Mutational analysis of a minibinder designed against the poly-beta-hydroxybutyrate-responsive repressor

The target was the poly-beta-hydroxybutyrate-responsive repressor from the Terrabacteria group, or possibly one domain of it. The site was a mostly helical surface, with adjoining loops, that mixed aromatic, aliphatic and charged side chains.

Target sequence: MAEKDDKDKKAREEELREKAGKANARPKNWMVPFLLLCLREWNSYGYELMERMTAFGFGAMNPGTLYRVLRQMERDGMVSSRWETSGDGPARRVYSITDVGEAYLRFWADSLEQYRRMTDTFFRLYTGRSPEREEE

Starting binder sequence: SLLRVFEDYEEELDVHFAKLDAVLKDPNSSSAESARRLEDILDAHKASSAKVDAAIAAGVGLFDDDQ

The 67-residue binder met this site with two helices. Each variant was made from, and compared with, the best design at that point, termed the parent. All structures and binding outcomes were computed, not measured.

1. Leu20Ile/Leu42Met. Binder Leu20 (helix 1) lay against target Tyr104 and Phe107, and binder Leu42 (helix 2) against target Arg106, Phe107 and Asp110. Computed binding was essentially unaltered, and the parent was kept. Ile20 preserved both contacts, Met42 exchanged target Asp110 for Ala103, and binder Ile41 lost target Phe107. Both replacements were hydrophobic, which may have made the pair tolerable.

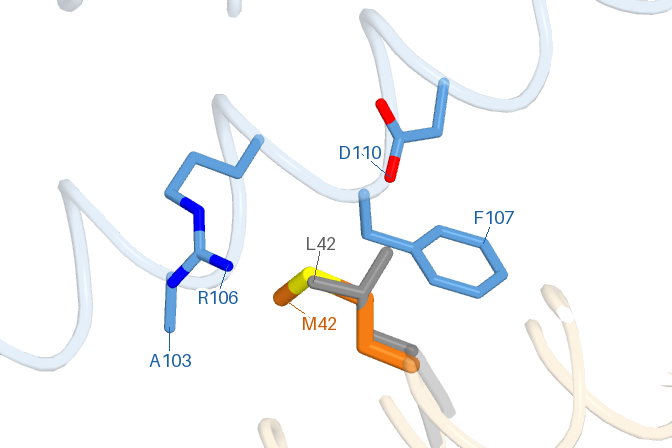
Leu42Met with target Ala103, Arg106, Phe107 and Asp110, showing the old side chain in gray, the new in orange and target residues in blue. The close-ups each come from a single predicted structure, whose polar contacts are dashed; the text counts only contacts that most of the models share.

2. Ala18Gly. Binder Ala18 (helix 1) only grazed target Leu16, Ala20 and Ala25. The variant's predicted binding paralleled that of the parent, which was retained. Gly18 made marginal contact with target Asn24, and the missing methyl group had probably contributed little.

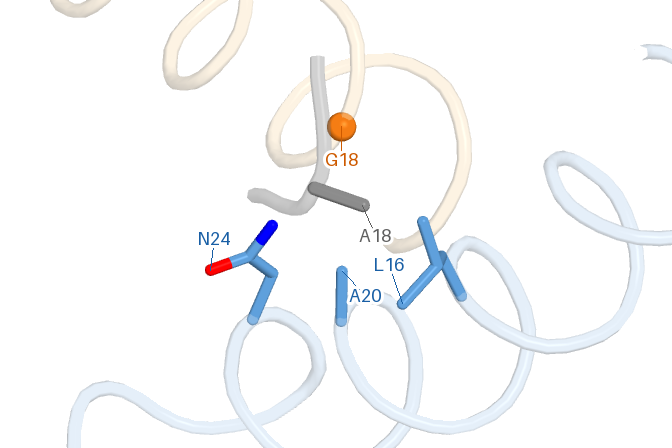
Ala18Gly with target Leu16, Ala20 and Asn24.

3. Leu24Phe. Binder Leu24 (helix 1) sat against target Asp76, Met78 and Tyr104. The binding prediction was a large loss. The complex could not be modelled with confidence, so crowding by the larger ring remained a conjecture.

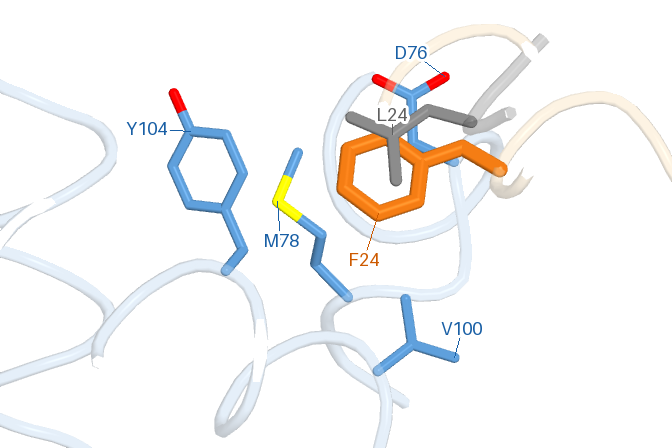
Leu24Phe with target Asp76, Met78, Val100 and Tyr104.

4. Phe6His. Binder Phe6 (helix 1) rested on target Met118. Benchmarked against the parent, the variant ranked higher for predicted binding and replaced it. His6 scarcely reached Met118, which binder Ile56 now contacted, while binder His45 gained a hydrogen bond and binder Lys46 a salt bridge to target Asp110. The smaller, more polar ring may have let helix 2 settle more favorably.

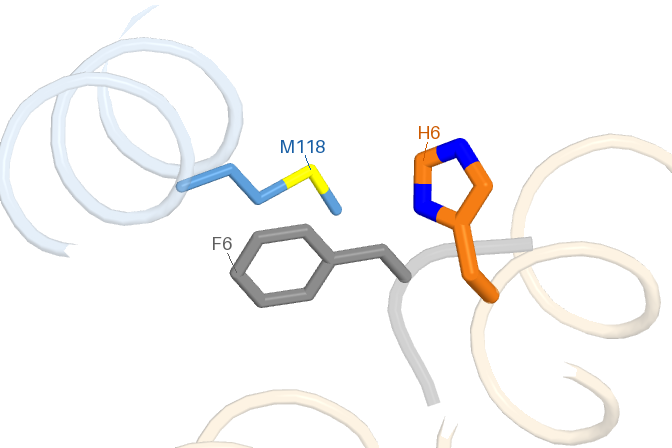
Phe6His with target Met118.

5. Glu39Gln. Binder Glu39 (helix 2) formed a salt bridge with target Arg106. What the mutation produced in the model was weaker binding. Gln39 hardly met the arginine, suggesting that the negative charge mattered; a salt bridge gained between binder Lys19 and target Glu13 evidently did not compensate.

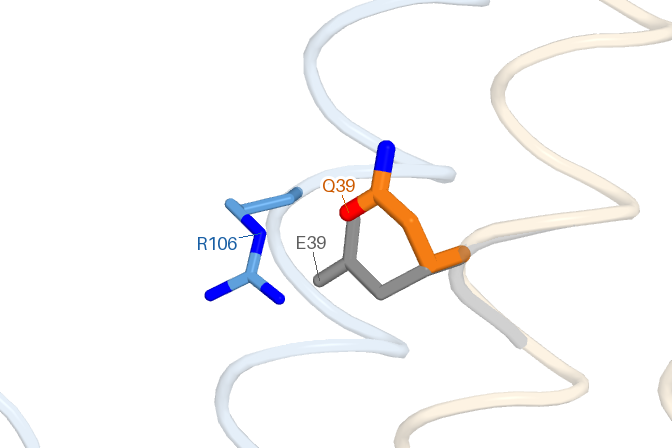
Glu39Gln with target Arg106, the parent overlaid on the new pose.

6. Glu39Asp. The same binder glutamate, paired with target Arg106, was shortened by one methylene group. The mutation was judged a winner for predicted binding and was carried forward. Asp39 kept the salt bridge. A shorter acid may have held the charge with less flexibility, although the contacts alone did not explain the gain.

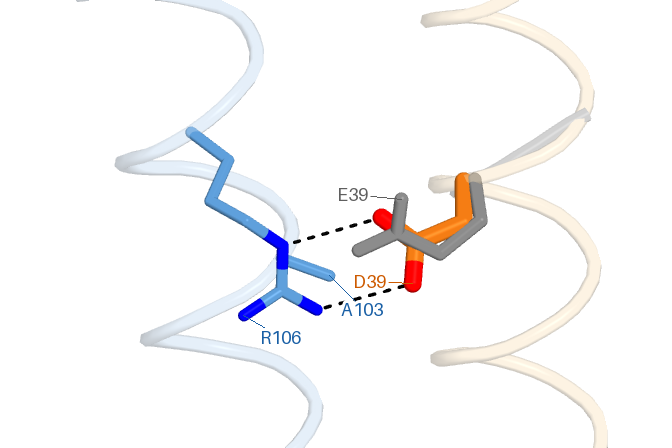
Glu39Asp with target Ala103 and Arg106, the parent overlaid on the new pose.

7. Phe17Leu. Binder Phe17 (helix 1) nestled among target Arg26, Pro27, Phe107 and Trp108. Computed binding was much weaker. Leu17 reached only the two aromatic residues; binder Glu10 and Leu13 also lost their salt bridge and packing, respectively, with target Arg26, and binder Leu24 lost target Met78. The ring probably braced the target loop in a way the smaller leucine could not.

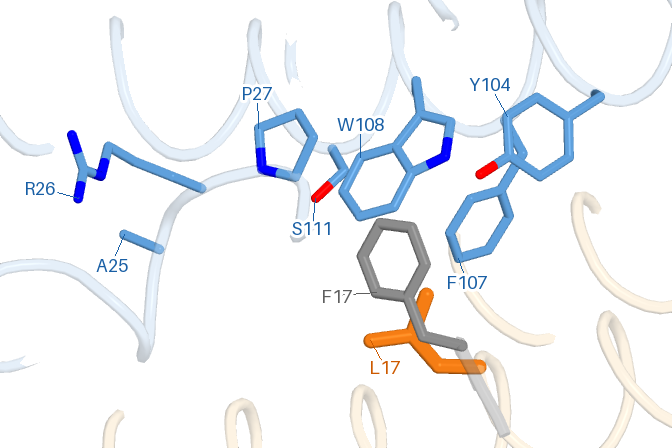
Phe17Leu with target residues including Arg26, Pro27, Phe107 and Trp108.

8. Leu24Ser. A small polar residue replaced the binder leucine that touched target Asp76, Met78 and Tyr104. In predicted binding, the variant underperformed the parent by a wide margin. Ser24 contacted only Tyr104, with a hydrogen bond, and among other shifts binder Asp14 lost its salt bridge to target Arg26. Together with Leu24Phe, this suggested a need for a medium-sized hydrophobic side chain.

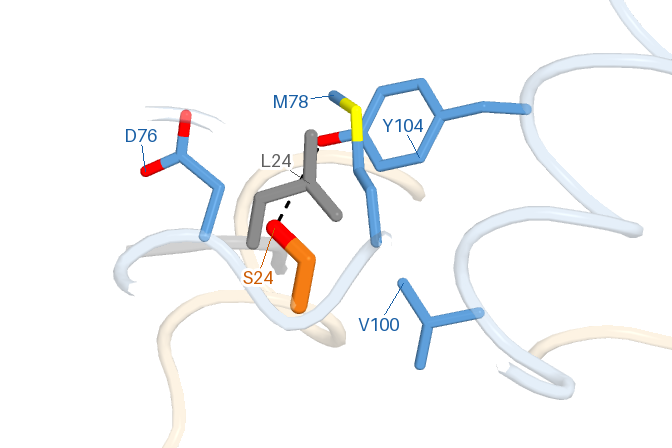
Leu24Ser with target Asp76, Met78, Val100 and Tyr104.

9. Leu42Met/Asp64Gly. In binder helix 2, Leu42 contacted target Arg106, Phe107 and Asp110, whereas Asp64 had no persistent partner on the target. The predicted effect on binding was a large loss. No reliable arrangement of the complex emerged, and this variant alone could not separate the two mutations.

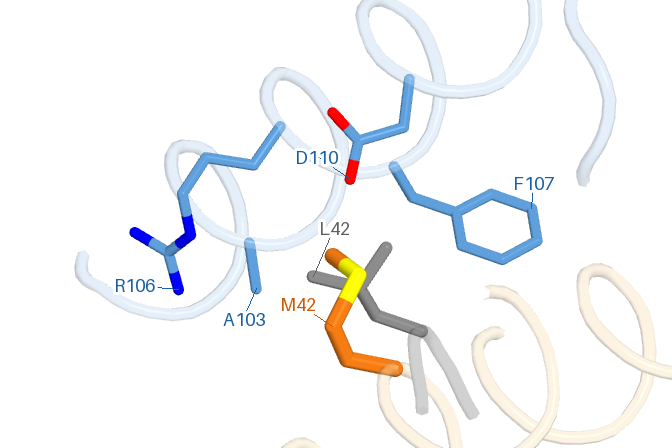
Leu42Met with target Ala103, Arg106, Phe107 and Asp110.

10. Leu13Met. Binder Leu13 (helix 1) touched target Arg26, Phe107 and Tyr115. The variant ranked about equally with the parent for predicted binding and was not adopted. Met13 kept only Phe107. Binder Glu10 gained packing against target Tyr115, while binder Leu42 and Phe63 lost packing against target Phe107 and Arg129, respectively. Retained hydrophobicity may have sufficed, though the contacts did not clearly explain the tolerance.

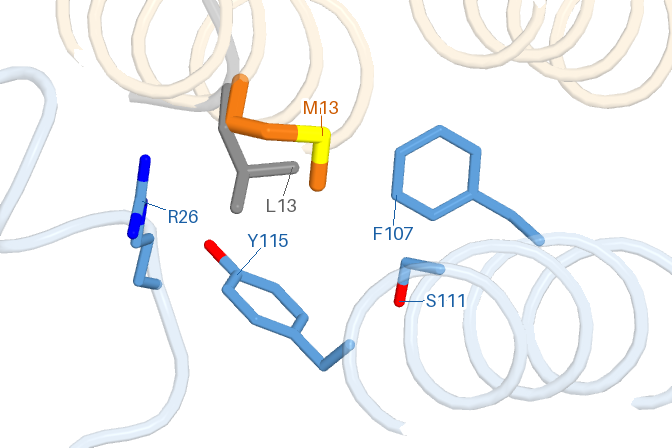
Leu13Met with target Arg26, Phe107, Ser111 and Tyr115.

11. Leu42Met. The binder leucine lying against target Arg106, Phe107 and Asp110 was now mutated alone. This produced much weaker predicted binding. The binder could not be placed reliably, leaving no contacts to interpret. Leu42Met was thus sufficient to account for the loss in variant 9. Its tolerance in variant 1 may have depended on Leu20Ile or on the earlier parent, which lacked Phe6His and Glu39Asp.

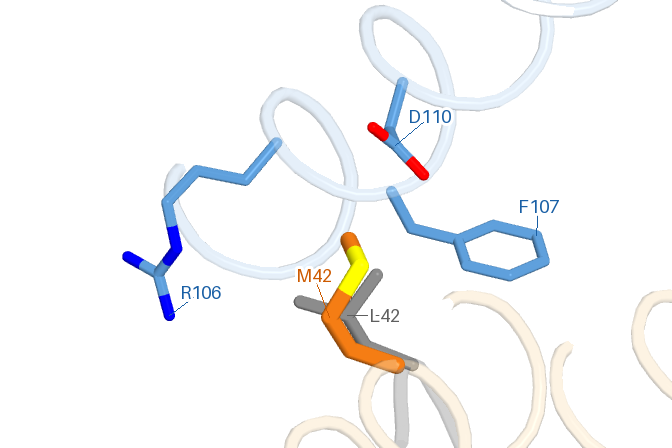
Leu42Met with target Arg106, Phe107 and Asp110.

12. Val15Ala/Ala35Val. Binder Val15 (helix 1) touched target Leu16, and binder Ala35 (helix 2) touched target Asp99 and Val100. The pair proved a winner for modelled binding, and the variant became the parent. Ala15 had no lasting target contact, Val35 kept both partners, and binder Lys25 gained contact with target Asp76. Valine may have filled the space beside target Val100 better, but neither mutation was tested alone.

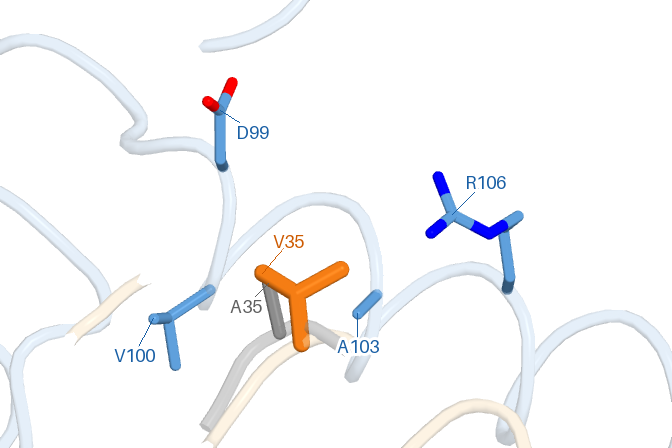
Ala35Val with target Asp99, Val100, Ala103 and Arg106.

13. Glu10Tyr. Binder Glu10 (helix 1) held target Arg26 through a salt bridge and a backbone hydrogen bond, and also hydrogen-bonded to target Tyr115. Weaker binding was computed. Tyr10 instead lay against target Ala25 and hydrogen-bonded to its backbone, while binder Leu13 lost target Arg26 and Tyr115. New packing elsewhere, including on target Met118, apparently could not replace the carboxylate's interactions.

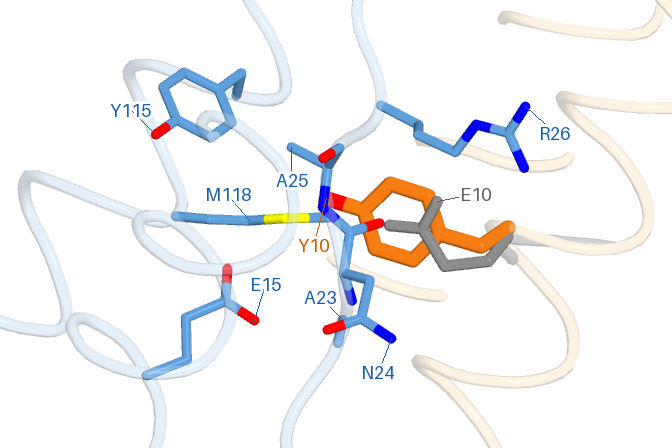
Glu10Tyr with target residues including Ala25, Arg26 and Tyr115, the parent overlaid on the new pose.

14. Leu42Tyr. An aromatic residue replaced the binder leucine adjoining target Arg106, Phe107 and Asp110. The variant's predicted binding fell far below the parent's. Tyr42 lacked the Phe107 contact, and binder Tyr9, Leu38 and Lys46 lost packing against target Tyr115, Tyr104 and Asp110, respectively. The bulky ring probably disturbed the seating of the helices.

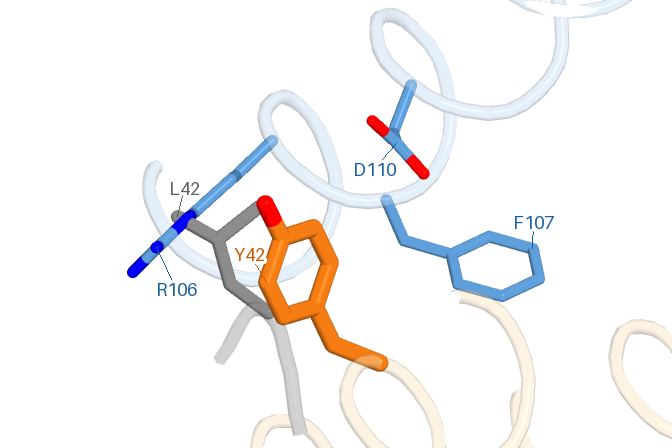
Leu42Tyr with target Arg106, Phe107 and Asp110.

15. Leu42Phe. The same leucine, beside target Arg106, Phe107 and Asp110, was exchanged for a ring without the hydroxyl group. The computed call on binding was a large loss. Phe42 kept all these partners, yet binder Tyr9 and Leu38 again lost target Tyr115 and Tyr104. With the methionine and tyrosine results, this suggested that leucine's compact, branched shape mattered beyond hydrophobicity alone.

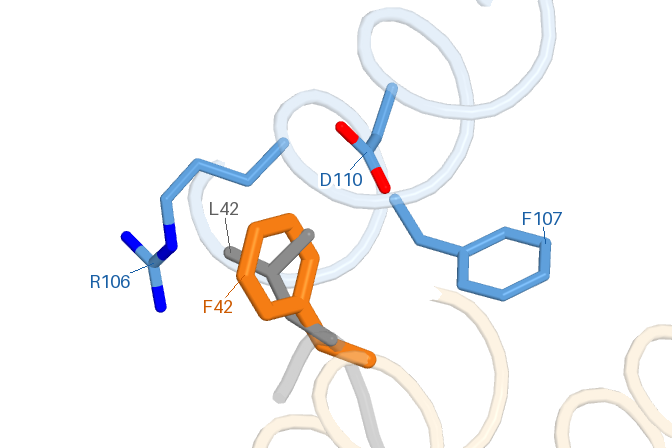
Leu42Phe with target Arg106, Phe107 and Asp110.

16. Leu20Tyr/Ile56Val. Binder Leu20 contacted target Tyr104 and Phe107, and binder Ile56 (helix 2) contacted target Met118 and Thr121. Compared with the parent, the variant ranked far lower for predicted binding. Tyr20 kept its partners and added hydrogen bonds to the target backbone at Ala103 and Tyr104, while Val56 lost Met118. Binder Leu24 and Lys25 lost packing against target Tyr104 and Asp76, respectively. Crowding at position 20, reduced reach at position 56, or both could have been responsible.

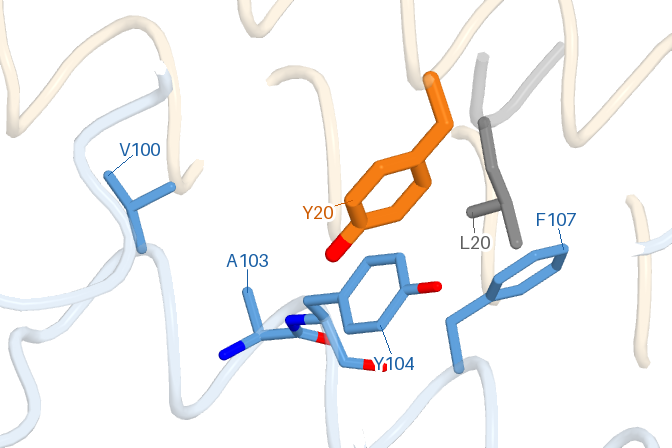
Leu20Tyr with target Val100, Ala103, Tyr104 and Phe107.

17. Leu13Gln/Ala15Val. Binder Leu13 lay against target Arg26, Phe107 and Tyr115, while binder Ala15 made no consistent target contact. What the pair produced was much weaker modelled binding. Gln13 kept Arg26 and hydrogen-bonded to target Ser111 but left both aromatic residues, and Val15 found no stable partner. A polar amide plausibly suited this patch less than leucine or methionine, although the reversion at position 15 may have contributed.

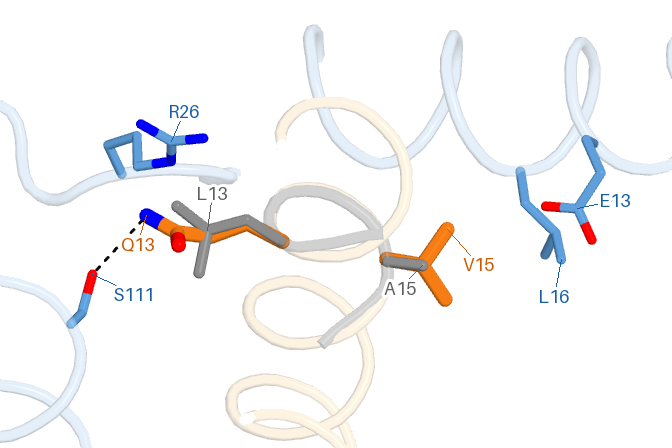
Leu13Gln/Ala15Val with target Glu13, Leu16, Arg26 and Ser111, the parent overlaid on the new pose.

18. Phe17Leu. This mutation recurred in the parent carrying Val15Ala/Ala35Val, where binder Phe17 still contacted target Arg26, Pro27, Phe107 and Trp108. It was judged a heavy loser for predicted binding. Leu17 kept Arg26 and Trp108, while binder Tyr9 and Leu13 lost target Tyr115 and binder Leu20 lost target Tyr104. In both backgrounds, leucine seemed too small to span the pocket.

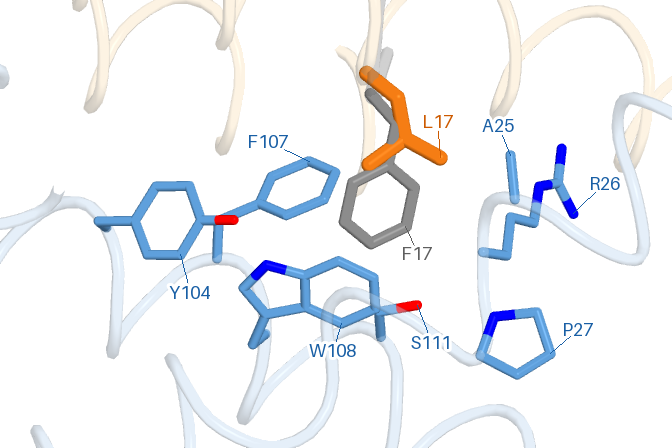
Phe17Leu with target residues including Arg26, Pro27, Phe107 and Trp108.

The best design overall was variant 12, carrying Phe6His/Val15Ala/Ala35Val/Glu39Asp. Its predicted binding was far better than that of the starting design, and its interface was modelled with confidence.

Final binder sequence: SLLRVHEDYEEELDAHFAKLDAVLKDPNSSSAESVRRLDDILDAHKASSAKVDAAIAAGVGLFDDDQ

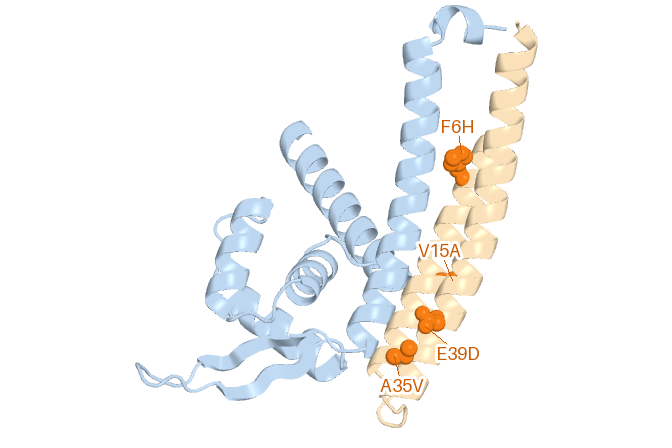
The final complex, with the target in pale blue, the binder in pale orange and side chains differing from the start as orange spheres.

The predictions favored a closely fitted hydrophobic core around target Tyr104, Phe107 and Trp108: phenylalanine at binder position 17, leucine at 20, 24 and 42, and leucine or methionine at 13. Around it they favored acids facing arginines, with binder Glu10 at target Arg26 and binder Asp39, in preference to glutamate, at target Arg106. Histidine was preferred to phenylalanine at binder position 6, and Ala15 and Val35 were favored as a pair. Binder His45, Lys46, Ser49 and Asp53 supplied polar contacts along target Asp110, Gln114 and Arg117, but were never varied. The predictions disfavored removing the charge at binder position 10 or 39, shrinking 17 to leucine, placing phenylalanine or serine at 24, and placing an aromatic ring or, as a lone change, methionine at 42. Polar replacements in the core accompanied weaker predicted binding even when they added hydrogen bonds, although those at 13 and 20 were seen only in double mutants.